# An antibody Fv against a DksA/TraR zinc finger protein

The binder covers a largely helical surface on a zinc finger DksA/TraR C4-type domain-containing protein. Alanines and larger hydrophobic side chains fill much of this patch, with acidic and basic groups around them.

Target sequence: MTVAIHQTEAVADEPLELLRGMLAEQFALHTARLAELAVSEGLPDGGEDQHTLDVLATASRQAIRDAARALQRMAEGTYGLCENCHQSIPLGRLRAMPDARYCTRCRPHIGRRRWT

Starting Fv: VH: QVQLQQSDAELVKPGASVKISCKASGYTFTDSGAHWAKQKPEQGLEWIGYIGPTYGGAKYNEKFKGKATLTADKSSSTAYMQLNSLTSEDSAVYFCKRSIHDHWGQGTTLTVSS VL: DIQMTQSPASLSVSVGETVTITCRASENIDNILAWYQQKQGKSPQLLVYAASILADGVPSRFSGSGSGTQYSLKINSLQSEDFGSYYCQHFYDLPYTFGGGTRLEIK

Backbone model:
Amino acid sequence: MTVAIHQTEAVADEPLELLRGMLAEQFALHTARLAELAVSEGLPDGGEDQHTLDVLATASRQAIRDAARALQRMAEGTYGLCENCHQSIPLGRLRAMPDARYCTRCRPHIGRRRWT
Amino acid sequence: QVQLQQSDAELVKPGASVKISCKASGYTFTDSGAHWAKQKPEQGLEWIGYIGPTYGGAKYNEKFKGKATLTADKSSSTAYMQLNSLTSEDSAVYFCKRSIHDHWGQGTTLTVSS
Amino acid sequence: DIQMTQSPASLSVSVGETVTITCRASENIDNILAWYQQKQGKSPQLLVYAASILADGVPSRFSGSGSGTQYSLKINSLQSEDFGSYYCQHFYDLPYTFGGGTRLEIK
């Protein structure tokens, strides 16, 4: 997808459709993962300890919110614009993190180790 | 493509048990468990419960505790719901489904008649 | 348990009208809500997920909105194929309860 200021479908239909599919899958996967985590509590030998379950559930709930927000921004025509500075987020960053809300200058890279 | 194929309609007598199956295809079964819902004729949908495919944990609507038992078989990608001590109130169509934005199974009609 | 209160229970309307169906959750569900359409004798089919995102292939005359505890499904310029039953369901926490449903009938 060519990064477009207007985020119109005429600019990059195929990359946007791919990203929409990825976000829809992330939303469904994490919703399903939360259900699995909720029924895994207290299972001996076959499940995760409670601390790990809490960490995973927190991460999954945040992933659901981020995916839904990104999908909503696609419907509104603002997807791919940094929520702080309104500059385009590079396509490479969106392909790696379809739910990204900010460009690298406005927010530290999510998922990057801080010593790098 | 995702498909959920449910077992055929059942006609049973009160007091019996029945086991309804839901065979999944088109996705990795362990990525999403199965939800079950009940719909009596001309009535709304009730959520029965969820069965997780990885460790076999289940969560039930309080109304269906003791009535329904949910299991899953990872090797066949099939979820099951057993309904016990059947009465005419259990006559309904039962659906399985995978996730929030997934297709539903075709439904299994259960008729409990003396 | 989160309860979903859906209204109206039924509507009698004509083709071409605009319809709004609402669901109220007993507590915040963070837009983790779906709308389904069910035609008689058929399985429900997804219309909207995440409160406002149209499922693939759903006509643009359908739209979802809301946040927190209040959600709506709107059908603009109703078509004859839109008659049937509509349900909301939340997926915030188990149990995933349904709204009571709305039967949409031809006037």
């Amino acid at each position: 997808m060519t990064v477009a200021i207007h985020q119109t479908e005429a600019v990059a239909d195929e990359p946007l459709e791919l990203l929409r599919g990825m976000l829809a899958e992330q939303f469904a996967l994490h919703t399903a993962r939360l259900a699995e985590l909720a029924v895994s509590e207290g299972l001996p030998d076959g499940g995760e300890d409670q601390h790990t379950l809490d960490v995973l559930a927190t991460a999954s709930r945040q992933a659901i919110r981020d995916a839904a927000r990104a999908l909503q921004r696609m419907a509104e025509g603002t997807y791919g614009l940094c929520e702080n500075c309104h500059q385009s987020i590079p396509l490479g960053r969106l392909r790696a993190m379809p739910d990204a809300r900010y460009c690298t200058r406005c927010r530290p890279h999510i998922g990057r180790r801080r010593w790098t | 493509q995702v498909q959920l194929q449910q077992s055929d309609a059942e006609l049973v007598k009160p007091g019996a048990s029945v086991k309804i199956s839901c065979k999944a295809s088109g996705y990795t079964f362990t990525d999403s468990g199965a939800h079950w819902a009940k719909q009596k004729p001309e009535q709304g949908l009730e959520w029965i419960g969820y069965i997780g495919p990885t460790y076999g944990g289940a969560k039930y609507n309080e109304k269906f505790k003791g009535k329904a038992t949910l299991t899953a078989d990872k090797s066949s990608s099939t979820a099951y719901m057993q309904l016990n001590s059947l009465t005419s109130e259990d006559s309904a169509v039962y659906f399985c489904k995978r996730s929030i934005h997934d297709h539903w199974g075709q439904g299994t009609t259960l008729t409990v008649s003396s | 348990d989160i309860q979903m209160t859906q209204s109206p229970a039924s509507l009698s309307v004509s083709v071409g009208e605009t319809v709004t169906i609402t669901c109220r959750a007993s507590e915040n569900i963070d837009n983790i809500l779906a709308w389904y359409q069910q035609k008689q004798g058929k399985s429900p089919q997804l219309l909207v997920y995440a409160a406002s995102i149209l499922a693939d292939g759903v006509p643009s005359r359908f739209s979802g909105s809301g946040s927190g505890t209040q959600y709506s499904l709107k059908i603009n310029s109703l078509q004859s194929e839109d008659f049937g039953s509509y349900y909301c369901q939340h997926f915030y926490d188990l149990p995933y309860t349904f709204g009571g449903g709305t039967r949409l009938e031809i006037k």

All structures and binding effects here are computed, and only experiments could confirm them. Numbering runs sequentially along each chain, and antibody residues always carry the label VH or VL.

At the start, CDR-H2 lies against target A35, E36 and V39. CDR-H3 and the CDR-L2 region gather around target F27, while VL D30 and VL D93 form salt bridges with target R65 and R61, respectively. Each variant is built on the running best and compared with it.

## CDR-H2 and CDR-L3

VH A58T ranks better than the starting design. Both alanine and threonine only graze target V39 from this CDR-H2 position, so the changes lie nearby. VH P53 now packs on target E36 and VH T54 gains a hydrogen bond to it, while VH Y50 loses its bond to E36 and VH D31 leaves target L29. The threonine may help by adjusting how the loop sits. This variant becomes the running best.

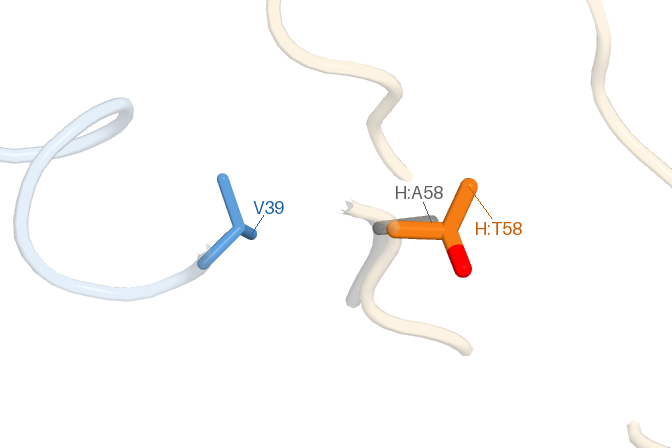
VH A58T beside target V39, with the old side chain in gray, the new one in orange and the target in blue. Each close-up shows one of several predicted models, with close polar atoms joined by dashes; some don't hold up in repeat predictions, and the text doesn't count them.

VH G57I with VL Y92L scores far below the running best. Before the change, the CDR-H2 glycine lightly touches target V39, and the CDR-L3 tyrosine packs on target R61 and hydrogen-bonds to it through the backbone. The variant yields no reliable binding arrangement, so there are no new contacts to compare, and either mutation could be responsible.

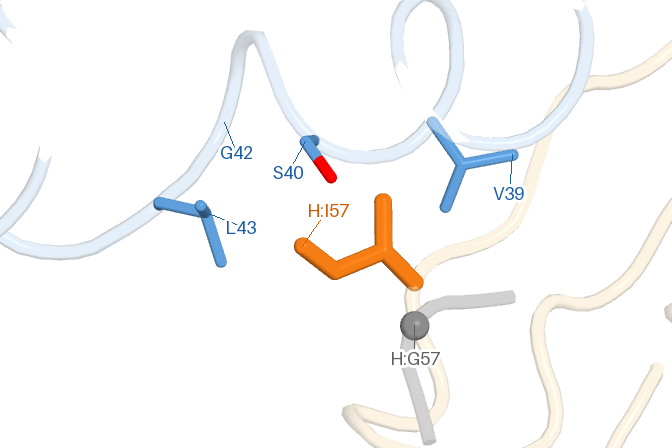
VH G57I with target V39, S40, G42 and L43.

VH Y50I comes out far behind in the prediction. The tyrosine ring rests on target A35 and V39, which the shorter isoleucine scarcely reaches. VL Y96 picks up contact with A35, but VH P53 loses its packing on target E36. A branched aliphatic side chain appears to be a poor substitute for the ring here.

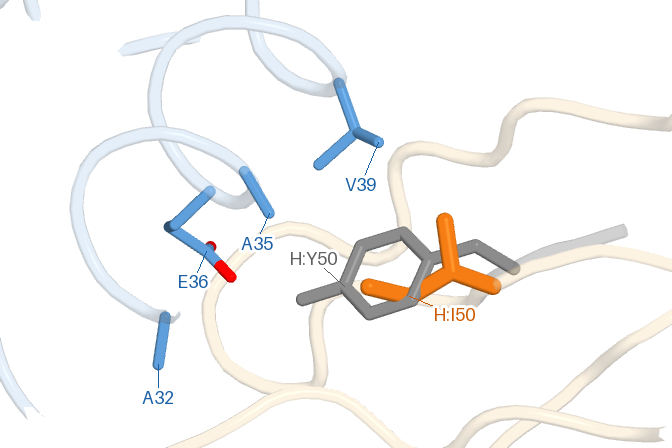
VH Y50I with target A32, A35, E36 and V39.

Pairing VH G52K with VL L94W gives a variant that ranks much worse. Where the glycine only skims target E36 and V39, the lysine packs on E36 and forms a salt bridge with it. The tryptophan sits on target A38, as the leucine does. Packing is added elsewhere too, yet VH P53 loses its packing on E36 and VH T54 a hydrogen bond to it. The extra bulk may disturb the fit, although the two mutations cannot be separated. A new salt bridge does not guarantee a better design.

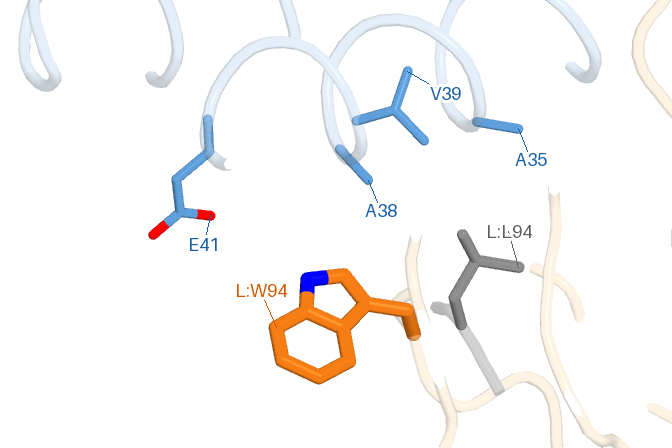
VL L94W with target A35, A38, V39 and E41.

## CDR-L2 and neighbouring loops

VL D56N scores about level with the running best and is not carried forward. The aspartate in CDR-L2 has only a marginal contact with target R20, and the asparagine has no steady partner. This charge seems to contribute little.

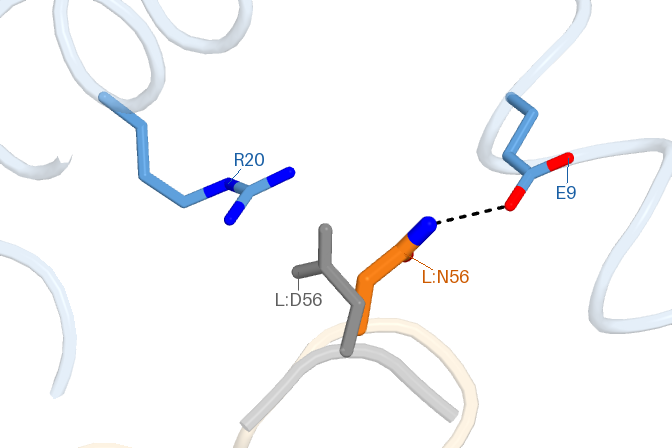
VL D56N with target E9 and R20.

The combination of VH G52L and VH T58I is expected to be a much weaker binder. The original glycine lies just within reach of target E36 and V39, and the threonine of V39. With both enlarged, no dependable complex emerges. Crowding in CDR-H2 is plausible, since both variants that put a large side chain at VH position 52 fare badly, but neither tests that change alone.

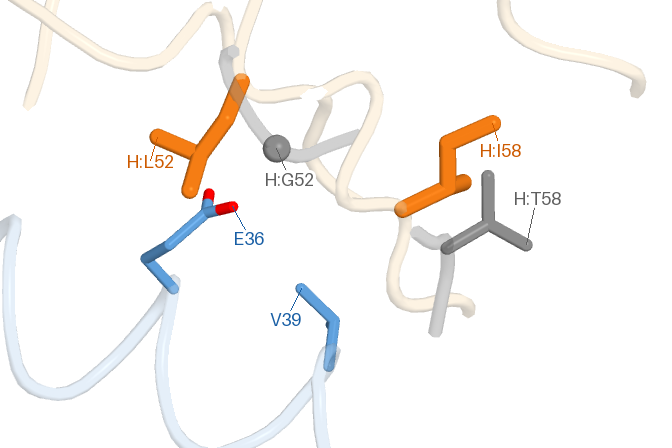
VH G52L and VH T58I near target E36 and V39, with the variant laid onto the earlier design's pose.

VH Y50W ranks far worse. Tryptophan keeps the tyrosine's packing on target A35 and V39 and extends it to E36, while VL I32 gains contact with target F27. These contacts do not explain the drop. With isoleucine also faring poorly, the position may need tyrosine's particular size and shape, or its hydroxyl.

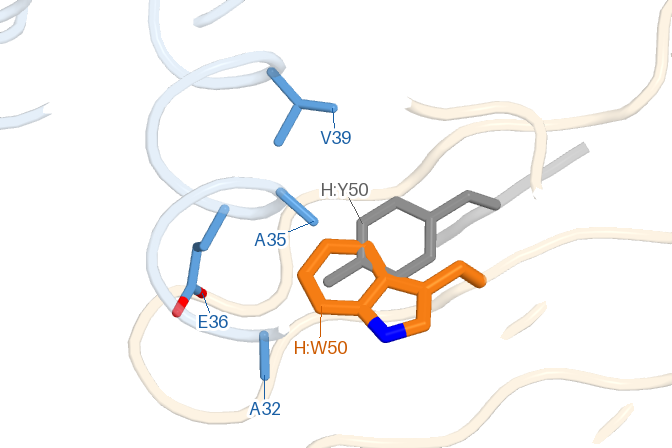
VH Y50W with target A32, A35, E36 and V39.

With VL A50R, the design falls far behind in the prediction. The small CDR-L2 alanine packs against target F27, whereas the arginine variant cannot be placed on the target with confidence. A long, charged side chain probably finds neither room nor a suitable partner in this hydrophobic spot.

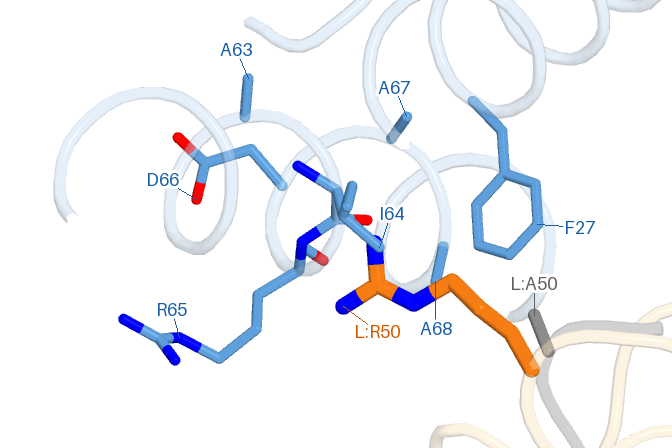
VL A50R near target F27 and A63 through A68, with the variant laid onto the earlier design's pose.

VL I53L together with VL L94T scores far below the running best. The new CDR-L2 leucine keeps the isoleucine's packing on target L71 and Q72 and adds A68. In CDR-L3, threonine only brushes target A38, which VL L94 covers. VH K59 now contacts A38, and VH T54 loses a hydrogen bond to target E36. Poorer hydrophobic cover of A38 is one possible cause, but the effects of the two mutations are entangled.

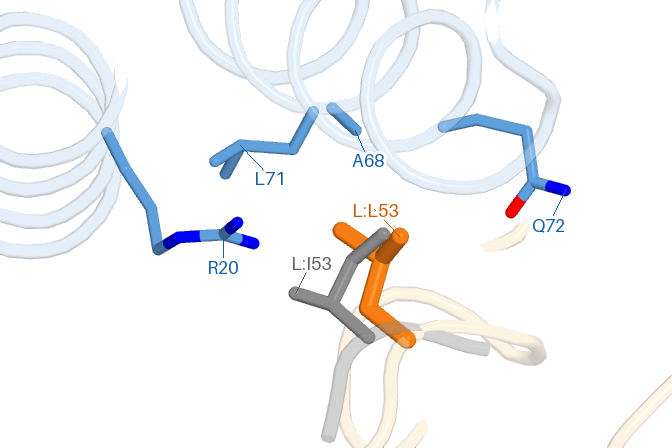
VL I53L with target R20, A68, L71 and Q72.

## CDR-H1, CDR-L1 and CDR-H2

VH F29L ranks about the same, and the phenylalanine stays. Neither side chain makes lasting contact with the target from this CDR-H1 position, which fits the neutral result.

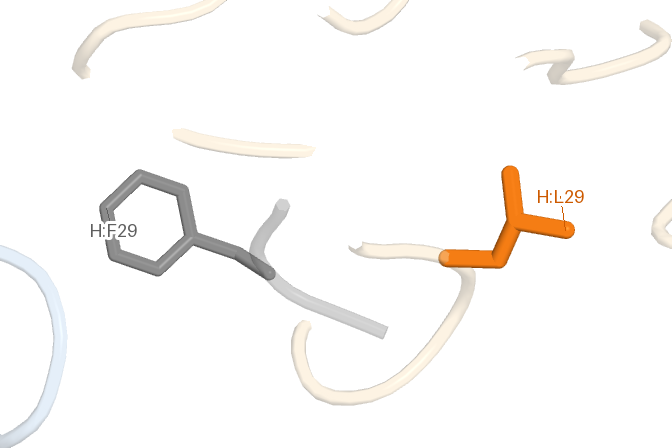
VH F29L, with the old binder laid onto the new pose and no target residue close enough to draw.

VL D30S is expected to be a weaker binder. Serine still lies against target R65, but it lacks the charge for the aspartate's salt bridge. Across the interface, VH P53 also loses its packing on target E36 and VH T54 a hydrogen bond to it. The charge pair likely helps hold the Fv in position.

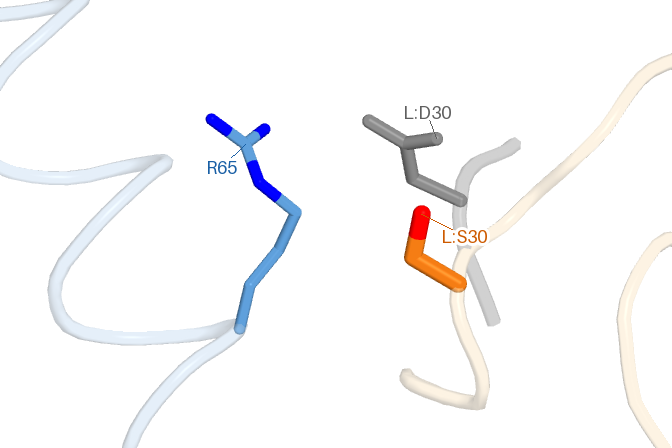
VL D30S beside target R65.

VH G57D comes out behind in the prediction. Aspartate presses on target V39, which glycine hardly meets, and the binder shifts on the target. VH I100 gains packing on target A32, VH H101 a hydrogen bond to target E25, and VL I32 packing on target R61, while VH T54 loses a hydrogen bond to target E36. A carboxylate is a poor match for valine, and the loop may also depend on glycine's backbone freedom.

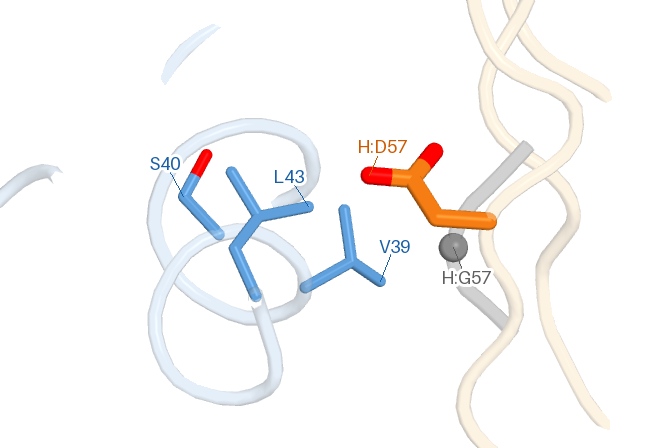
VH G57D with target V39, S40 and L43.

## Around target R61, I64, E36 and V39

VL Y92F scores above the running best and replaces it. Phenylalanine keeps both the packing on target R61 and the backbone hydrogen bond, which needs no side-chain hydroxyl. The unchanged contacts leave the gain unexplained, though they suggest that the ring is sufficient here.

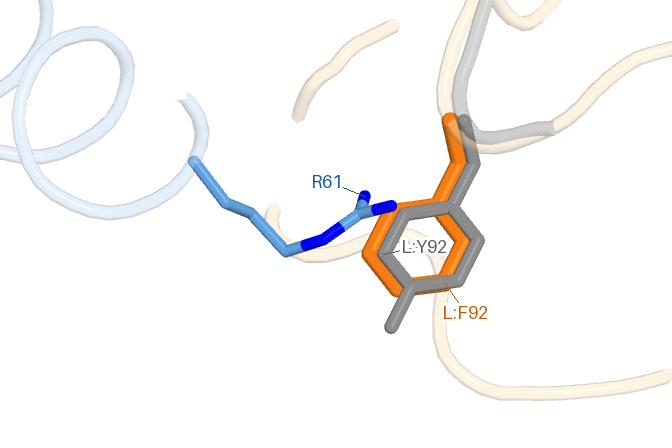
VL Y92F beside target R61.

VH P53L with VL I32M ranks better, and both are carried forward. In CDR-H2, proline's packing on target E36 gives way to a backbone hydrogen bond from leucine, which has the amide hydrogen that proline lacks. In CDR-L1, methionine packs on target I64 just as isoleucine does.

Around them, VH Y50 regains its hydrogen bond to E36, VH T54 trades one bond to E36 for packing, VL I53 reaches target A68, and VH Y55 leaves target L43. The reorganized bonding around E36 is an attractive explanation, but neither mutation can be credited alone.

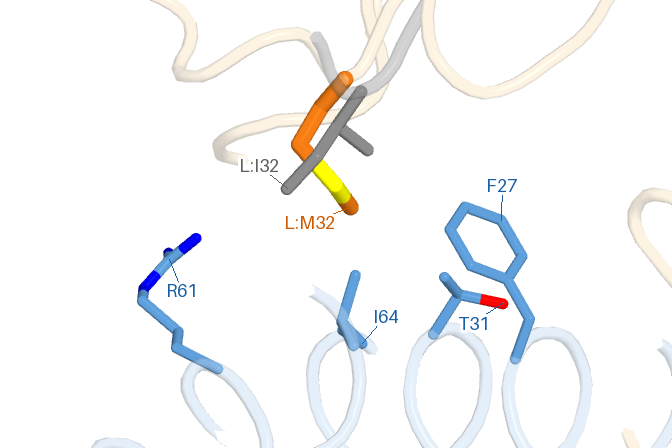
VL I32M with target F27, T31, R61 and I64.

VH T58D comes out roughly even in the prediction, so threonine is retained. Both residues make only glancing contact with target V39. VH G33 gains a backbone hydrogen bond to target E36, with no evident benefit.

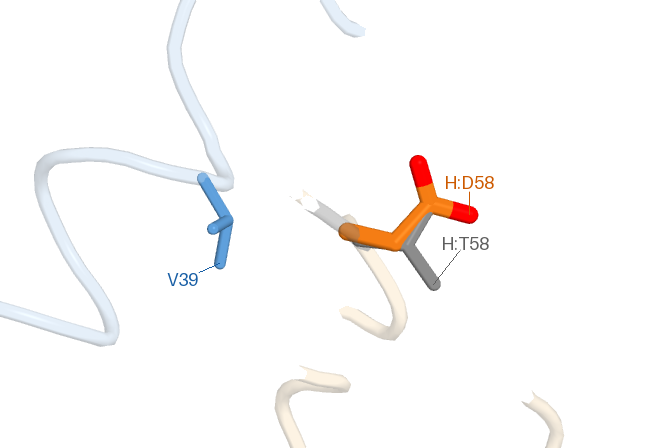
VH T58D beside target V39.

## The assembled interface

The best design overall carries VH A58T, VH P53L, VL I32M and VL Y92F. It ranks far better than the start, and its interface is predicted with confidence.

Final Fv: VH: QVQLQQSDAELVKPGASVKISCKASGYTFTDSGAHWAKQKPEQGLEWIGYIGLTYGGTKYNEKFKGKATLTADKSSSTAYMQLNSLTSEDSAVYFCKRSIHDHWGQGTTLTVSS VL: DIQMTQSPASLSVSVGETVTITCRASENIDNMLAWYQQKQGKSPQLLVYAASILADGVPSRFSGSGSGTQYSLKINSLQSEDFGSYYCQHFFDLPYTFGGGTRLEIK

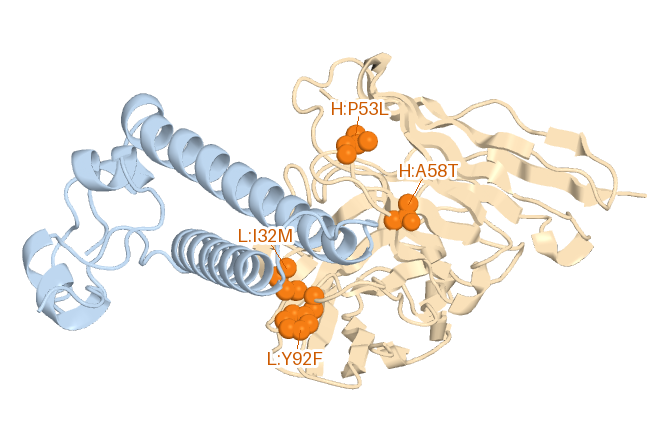
The whole final complex, with the target in pale blue, the binder in pale orange and side chains that differ from the start as orange spheres.

## What this target wants

At target E36, the predictions favor hydrogen bonds from VH Y50 and the backbone of VH L53, T54 and Y55. Tyrosine at VH position 50 also covers target A35 and V39, and it does much better than either isoleucine or tryptophan. Nearby, VH position 58 prefers threonine to alanine and tolerates aspartate.

In the best model, target F27 is surrounded by the hydrophobic side chains of VH I100 and VL Y49, A50 and F91, with VH H101 beside them on target A24 and A28. VL M32 covers target I64, VL I53 covers A68 and L71, and VL L94 covers A38. The target's arginines meet acidic partners, VL D30 at R65 and VL D93 at R61, and phenylalanine is preferred to tyrosine at VL position 92, against R61. Several of these residues, including VL D93 and those of CDR-H3, are never varied, so their roles rest on the model alone.

The predictions argue against a large charged residue at VL position 50 and against losing the charge of VL D30. They also favor keeping VH G52, VH G57 and VL L94, although only VH G57 among these is changed on its own. On this surface, a close fit appears to matter more than added bulk or extra contacts.